Shaping a helical minibinder against a Lawsonia intracellularis protein

The target is a protein, or possibly one domain of a protein, from the bacterium Lawsonia intracellularis. The site is a mostly helical surface that mixes hydrophobic and polar residues.

Target sequence: MSMAIKIIEHSPFCIVKIIDSLSIENAIAIQQELENIFVTSVTLGELVLDLSNVQNVDFSGIGGVIAALFFARAKGITVILYRPTKHIQEIMWKMQTNNLFPLILSEEELIIHALNS

Starting binder, 67 residues: DEEEIRELRRSLRGLRRFIRYLRRRAERYRGSPLAELYEVAIEIVERAARLVEAFLREALREARRRR

Predicted starting complex, target first:
């Protein structure tokens, strides 16, 4: 079975890495994990979506993941996009979703962000 | 072109499937605060689907013009 996502839990972050493609299945997996956190009453402060290895993306994948990320925001979770490719950014622009979440574009920026949290 | 139309149709089917999933989750949690979160997600995905529908209509219009 291909690993579509990896969930890496780090204090203060939860990092979700998309391995190959941005798909509806990734969005469902993210939603299910967020629901589990809510049901268990574990407080997650921050979700980082790692997009650095995404090679395939389409409108359905972007739309579904954006909805899952808004679900997280509505629960009080801070959401950050990490290293989206130019292609991902272009699709987000077409969907008018490009400014919804802050971007971190390098590992150095992520480390600085973590130290200032 | 033909590939763009296929991709848009596939994307639209995916978004509609996700809406059905979200609606089942909202119903499962009816009466709890979690249901409201699923309703917000549904509105977002429905907006995405409407944008893809618009792109598909334009692509089909362009294909007819070239024939």
């Amino acid at each position: 079975m291909s690993m579509a996502i990896k969930i890496i839990e780090h204090s203060p972050f939860c990092i979700v890495k998309i391995i190959d493609s941005l798909s509806i299945e990734n969005a469902i997996a993210i939603q299910q994990e967020l629901e589990n956190i809510f049901v268990t009453s574990v407080t997650l402060g921050e979700l980082v979506l790692d997009l650095s290895n995404v090679q395939n993306v389409d409108f359905s994948g972007i739309g579904g993941v954006i909805a899952a990320l808004f679900f997280a925001r509505a629960k009080g979770i801070t959401v950050i996009l990490y290293r989206p490719t130019k292609h991902i950014q272009e699709i987000m622009w077409k969907m008018q979703t490009n400014n919804l979440f802050p971007l971190i574009l390098s590992e150095e920026e992520l480390i600085i962000h973590a130290l200032n949290s | 072109d033909e590939e763009e139309i296929r991709e848009l149709r596939r994307s639209l089917r995916g978004l509609r499937r996700f809406i059905r999933y979200l609606r089942r989750r909202a119903e499962r949690y009816r009466g709890s605060p979690l249901a409201e979160l699923y309703e917000v997600a549904i509105e977002i995905v429905e907006r995405a689907a409407r944008l893809v529908e618009a792109f598909l209509r334009e692509a089909l219009r362009e294909a007819r013009r070239r024939r």

All structures and outcomes here are computed, so statements about binding describe a predicted interface that no experiment has checked. Target residues are always labelled as such, and all others belong to the binder.

Binder helix 1 runs from target F59 and S60, past target I24 and I28, to target E35. Helix 2 returns across target F71, F70 and M95. Each mutant is made from the best design so far, called the parent sequence, and is compared with it.

The predicted change in binding for F18→L + L51→I is a decrease. In the parent sequence, F18 on helix 1 lies against target I24, A27, I28 and G64, while L51 on helix 2 meets target M95. The mutant cannot be placed reliably on the target. Leucine may cover the broad patch less well than an aromatic ring, but the effects of the two edits cannot be separated.

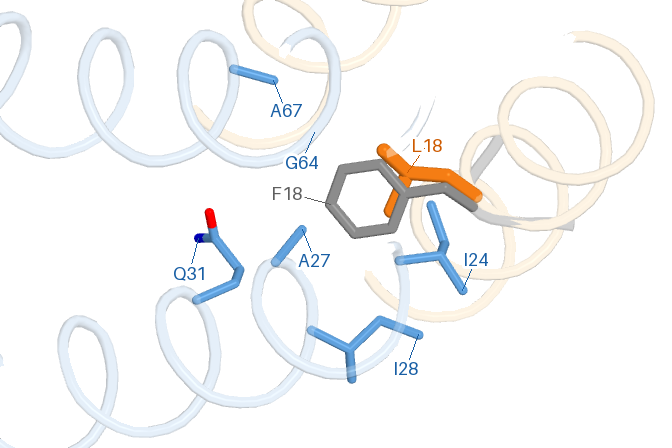
F18→L beside target I24, A27, I28 and G64, with the old side chain gray, the new one orange and target residues blue. The close-ups each come from a single predicted structure, whose polar contacts are dashed; only those that persist from model to model count as bonds in the text.

In the G14→W mutant, the modelled bond with the target is far weaker than in the parent sequence. G14 on helix 1 only grazes target I24 and S60, and with tryptophan there no dependable complex emerges. Glycine has no side chain, so its light contact may mark a gap too narrow for a large ring.

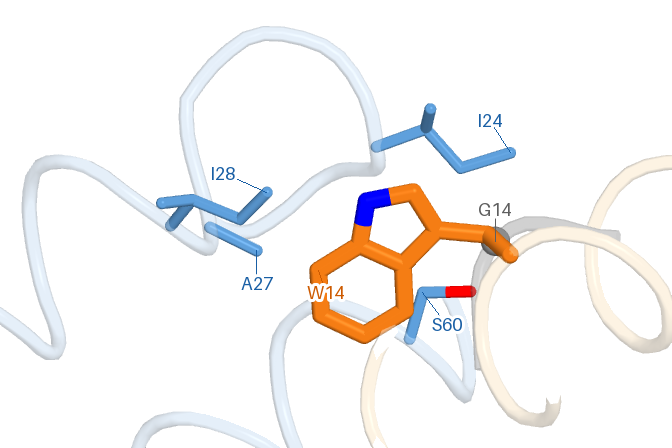
G14→W near target I24, A27, I28 and S60.

The L51→V mutant is expected to bind less avidly than the parent sequence. Leucine rests on target M95, whereas the shorter valine only brushes target K94 and M95. Y21 and Y38 gain hydrogen bonds to target Q31, but these apparently do not make up for the lost hydrophobic reach.

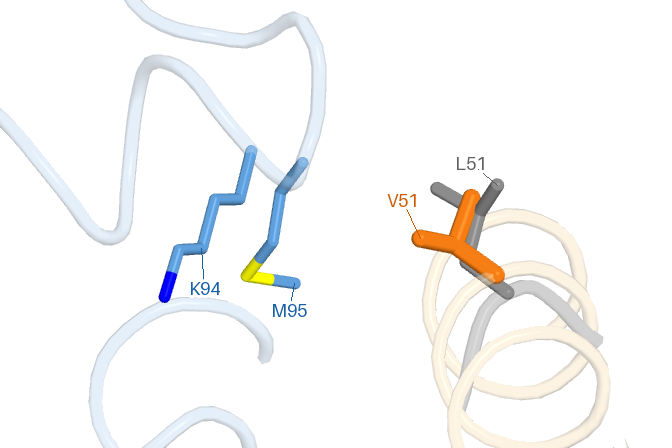
L51→V beside target K94 and M95.

For R25→M, the computed change in binding is a large decrease. R25 on helix 1 forms a salt bridge with target E35. Methionine is also long and flexible but has no charge, and the mutant finds no convincing fit. The likely lesson is that this charge pair helps anchor the binder.

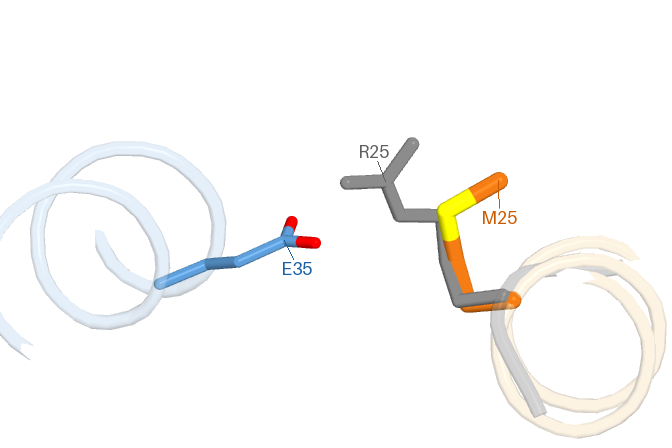
R25→M near target E35, with the mutant laid onto the pose of the parent sequence.

In the L37→P + L51→I mutant, the predicted bond is far stronger than in the parent sequence. Proline, early in helix 2, keeps leucine's contacts with target F71, A74 and K75, and isoleucine still rests on target M95. Elsewhere, L22 and Y38 settle against target Q31, with Y38 also hydrogen-bonding to it. Proline constrains the backbone and may adjust how the helix sits, though neither edit can be credited alone. This mutant becomes the parent sequence.

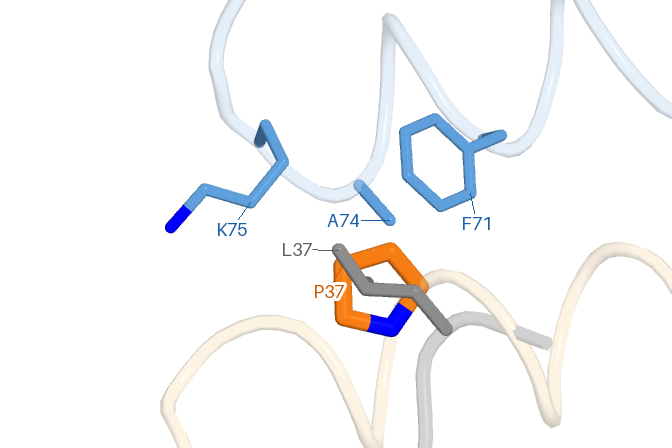
L37→P against target F71, A74 and K75.

The S11→W + P37→L mutant is predicted to bind far less avidly than the parent sequence. Before the edits, the small S11 on helix 1 sits against target S60, and P37 meets target F71, A74 and K75. Afterwards the binder's position is uncertain. Crowding by tryptophan, the loss of proline, or both could be responsible.

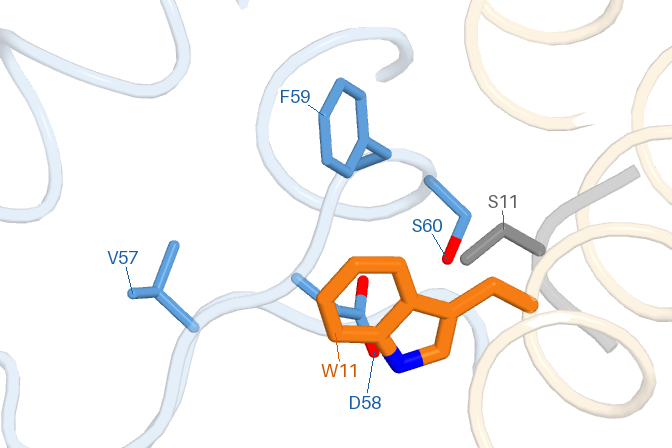
S11→W near target V57, D58, F59 and S60.

The modelled effect of A41→I on binding is a large decrease. A41 on helix 2 presses its methyl group against target A67, and the mutant yields no trustworthy arrangement. Two alanines in contact imply closely spaced helices, which probably leave no room for a branched side chain.

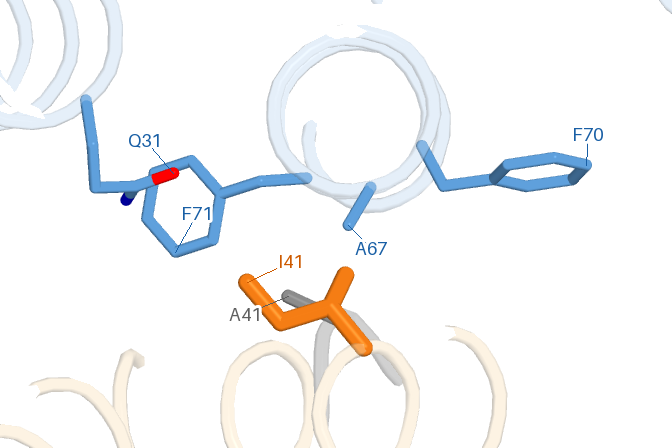
A41→I among target Q31, A67, F70 and F71.

With Y38→H + A48→T, the computed bond is far weaker than in the parent sequence. On helix 2, Y38 hydrogen-bonds to target Q31 and E35 and leans on target F71, while A48 lightly touches target G63 and M95. The new contacts cannot be assigned reliably. Histidine may be too short to reach tyrosine's partners, or threonine may crowd a tight spot.

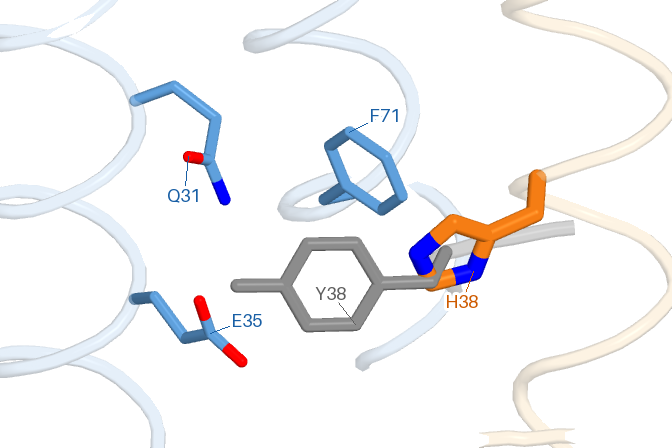
Y38→H beside target Q31, E35 and F71.

The Y21→M + R47→I mutant is expected to bind much less avidly than the parent sequence. Y21 on helix 1 lies on target I28, but methionine only skims target I28 and Q31. R47 on helix 2 hydrogen-bonds to the backbone and side chain of target Q96, whereas isoleucine makes no lasting contact. Y29 also loses its hold on target E35. Both helices give up contacts, so either edit could explain the drop.

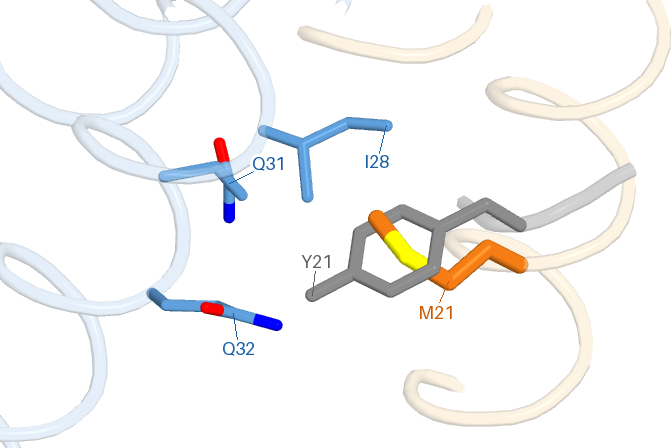
Y21→M near target I28, Q31 and Q32.

For Y21→W + I44→A, the predicted change in binding is an increase. Tryptophan keeps the contact with target I28 and spreads onto target Q31 and Q32. On helix 2, I44 touches target I66, A67 and F70, of which alanine keeps only the last. I51 gains target Q96, while a few contacts lapse, including the Y38 hydrogen bond to target Q31. The broader ring, a closer fit of helix 2, or both may outweigh these losses. Both edits pass into the parent sequence.

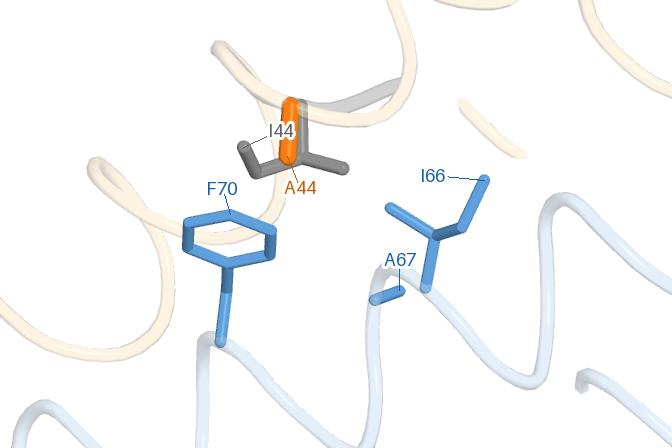
I44→A beside target I66, A67 and F70.

In the W21→E + L22→N mutant, the modelled bond is far weaker than in the parent sequence. Glutamate scarcely reaches target I28 and gives up tryptophan's contacts with target Q31 and Q32. Asparagine replaces leucine's packing against target Q31 with a hydrogen bond, and Y29 loses target E35. One new polar bond seems a poor exchange for so much nonpolar surface.

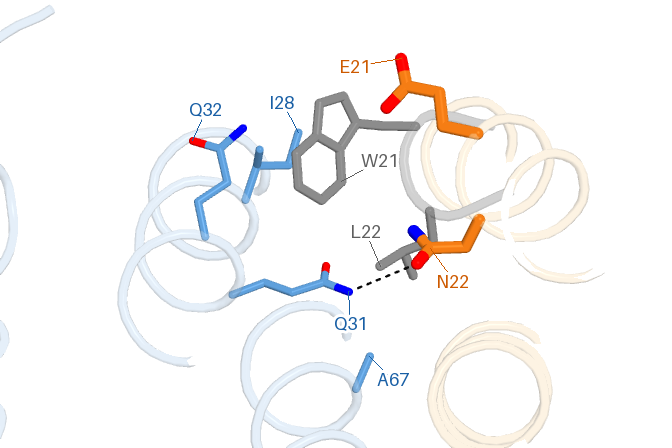
W21→E + L22→N near target I28, Q31, Q32 and A67.

The V45→A mutant is predicted to bind more avidly than the parent sequence. V45 on helix 2 presses on target A67, which alanine hardly touches. Yet Y29 gains target V39, S11 regains target S60, and L34 regains target F71. Removing bulk from the middle of the interface plausibly lets both ends sit closer. The edit is carried forward into the parent sequence.

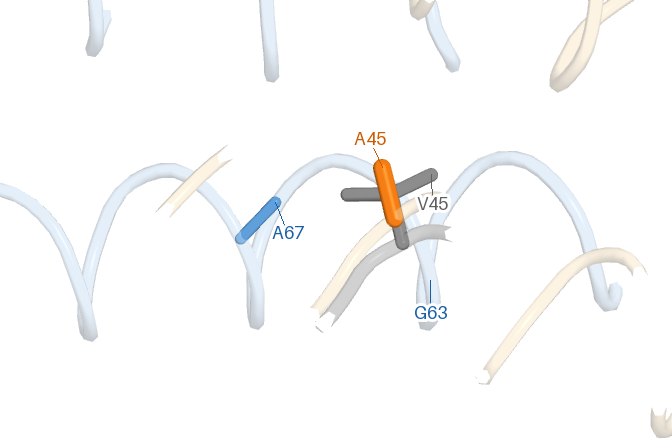
V45→A beside target G63 and A67.

The computed change in binding for R25→H + P37→M is a decrease. Histidine, shorter and mostly uncharged, loses the salt bridge to target E35. Methionine keeps proline's partners and adds target F38, while Y29 slips off target V39 and L34 off target K75. The missing charge pair is a reasonable suspect, though replacing proline may also contribute.

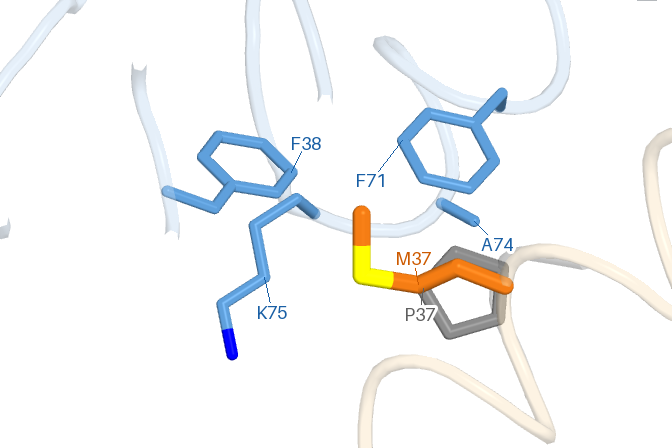
P37→M among target F38, F71, A74 and K75.

In the R25→K mutant, the predicted bond is about as strong as in the parent sequence. Lysine preserves the salt bridge to target E35, although Y29 loses target V39 and L34 loses target K75. Set beside methionine and histidine, this suggests that position 25 needs a positive charge on a long side chain. The parent sequence keeps arginine.

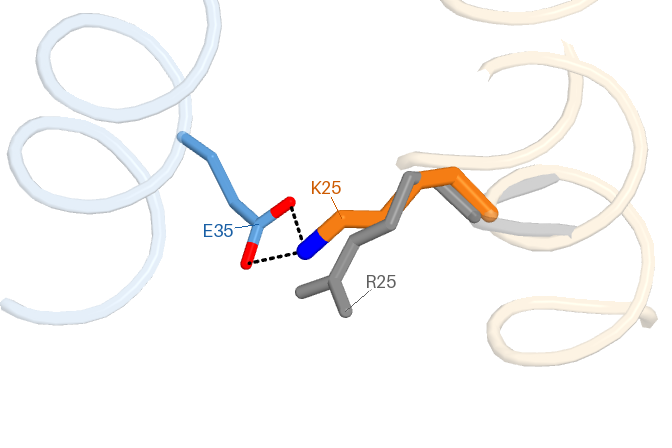
R25→K beside target E35.

The R25→K + A54→R mutant is expected to bind about as well as the parent sequence. Lysine again pairs with target E35. A54 on helix 2 has no stable contact with the target, and arginine there merely grazes target Q96. Since R25→K alone fares similarly, the added arginine seems to contribute little, and neither edit is kept.

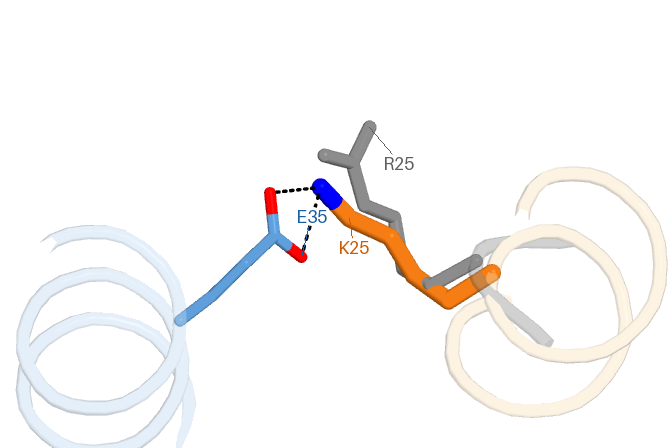
R25→K in the double mutant, with target E35.

For G14→P + A45→I, the modelled change in binding is a large decrease. Glycine brushes target I24, and proline adds only faint contacts with target D58 and S60. Isoleucine trades alanine's light touch on target A67 for packing against target G63. Helix 1 contacts shift, with L12 and L15 gaining target F59 while S11 loses target S60. Proline may distort the middle of that helix, and isoleucine may bring back crowding at position 45.

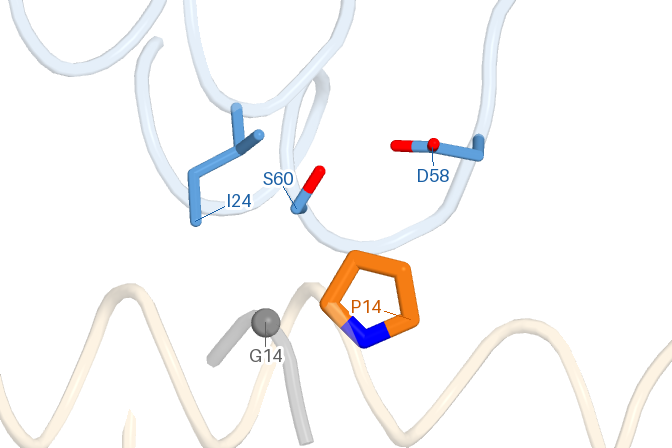
G14→P near target I24, D58 and S60.

With Y29→R + V52→I, the computed bond is about as strong as in the parent sequence. At the end of helix 1, tyrosine hydrogen-bonds to target E35 and lies against target E35 and V39, whereas arginine forms a salt bridge with that glutamate. On helix 2, isoleucine keeps valine's contact with target F59 and adds target M95. The edits may each be neutral or may offset one another, and the parent sequence is unchanged.

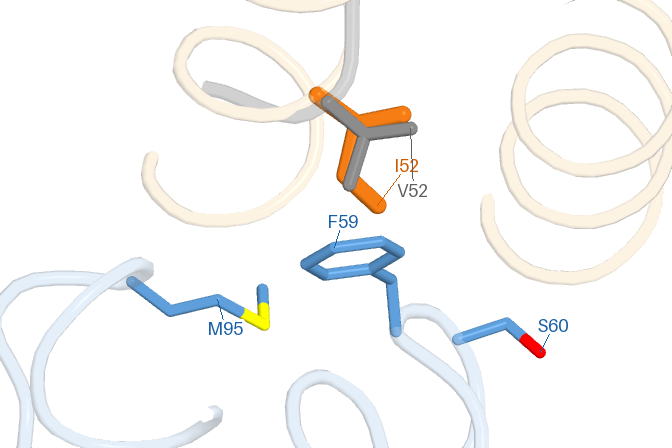
V52→I beside target F59, S60 and M95.

The best design overall carries Y21→W + L37→P + I44→A + V45→A + L51→I. It is predicted to bind far better than the starting binder, and its interface is modelled with confidence.

Final binder: DEEEIRELRRSLRGLRRFIRWLRRRAERYRGSPLAEPYEVAIEAAERAARIVEAFLREALREARRRR

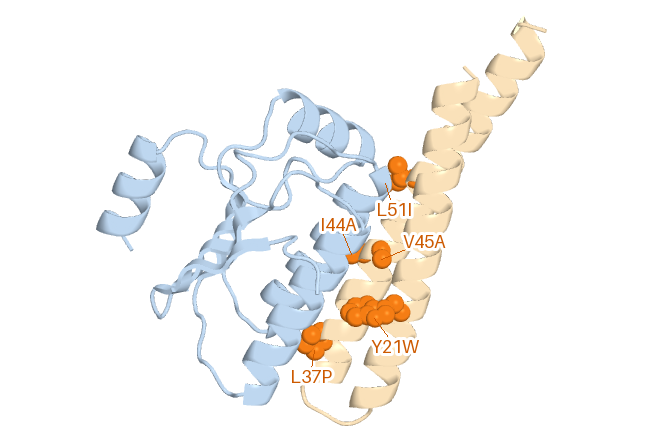
The final complex, with the target pale blue, the binder pale orange and side chains that differ from the start as orange spheres.

On helix 1, the predictions favor broad aromatic side chains, F18 and W21, over the patch around target I28, with the nonpolar L22 against target Q31. They favor arginine or lysine at position 25 to pair with target E35, supported by hydrogen bonds from Y29 and, on helix 2, Y38. Arginine at 29 also appears acceptable, at least alongside V52→I.

On helix 2, they favor small residues opposite target A67, with alanine at 41 and 45 each supported by a single edit. The evidence for A44, and for P37 against target F71, A74 and K75, comes from paired edits. Position 51 is best served by a hydrophobic side chain long enough to reach target M95, while L8, V52 and F55 cover target F59.

The predictions argue against removing the charge at 25, shortening 51 to valine, adding bulk at 14, 41 or 45, and making 21 and 22 polar together. Overall, they favor large side chains where the target offers surface to cover and small ones where the helices approach closely.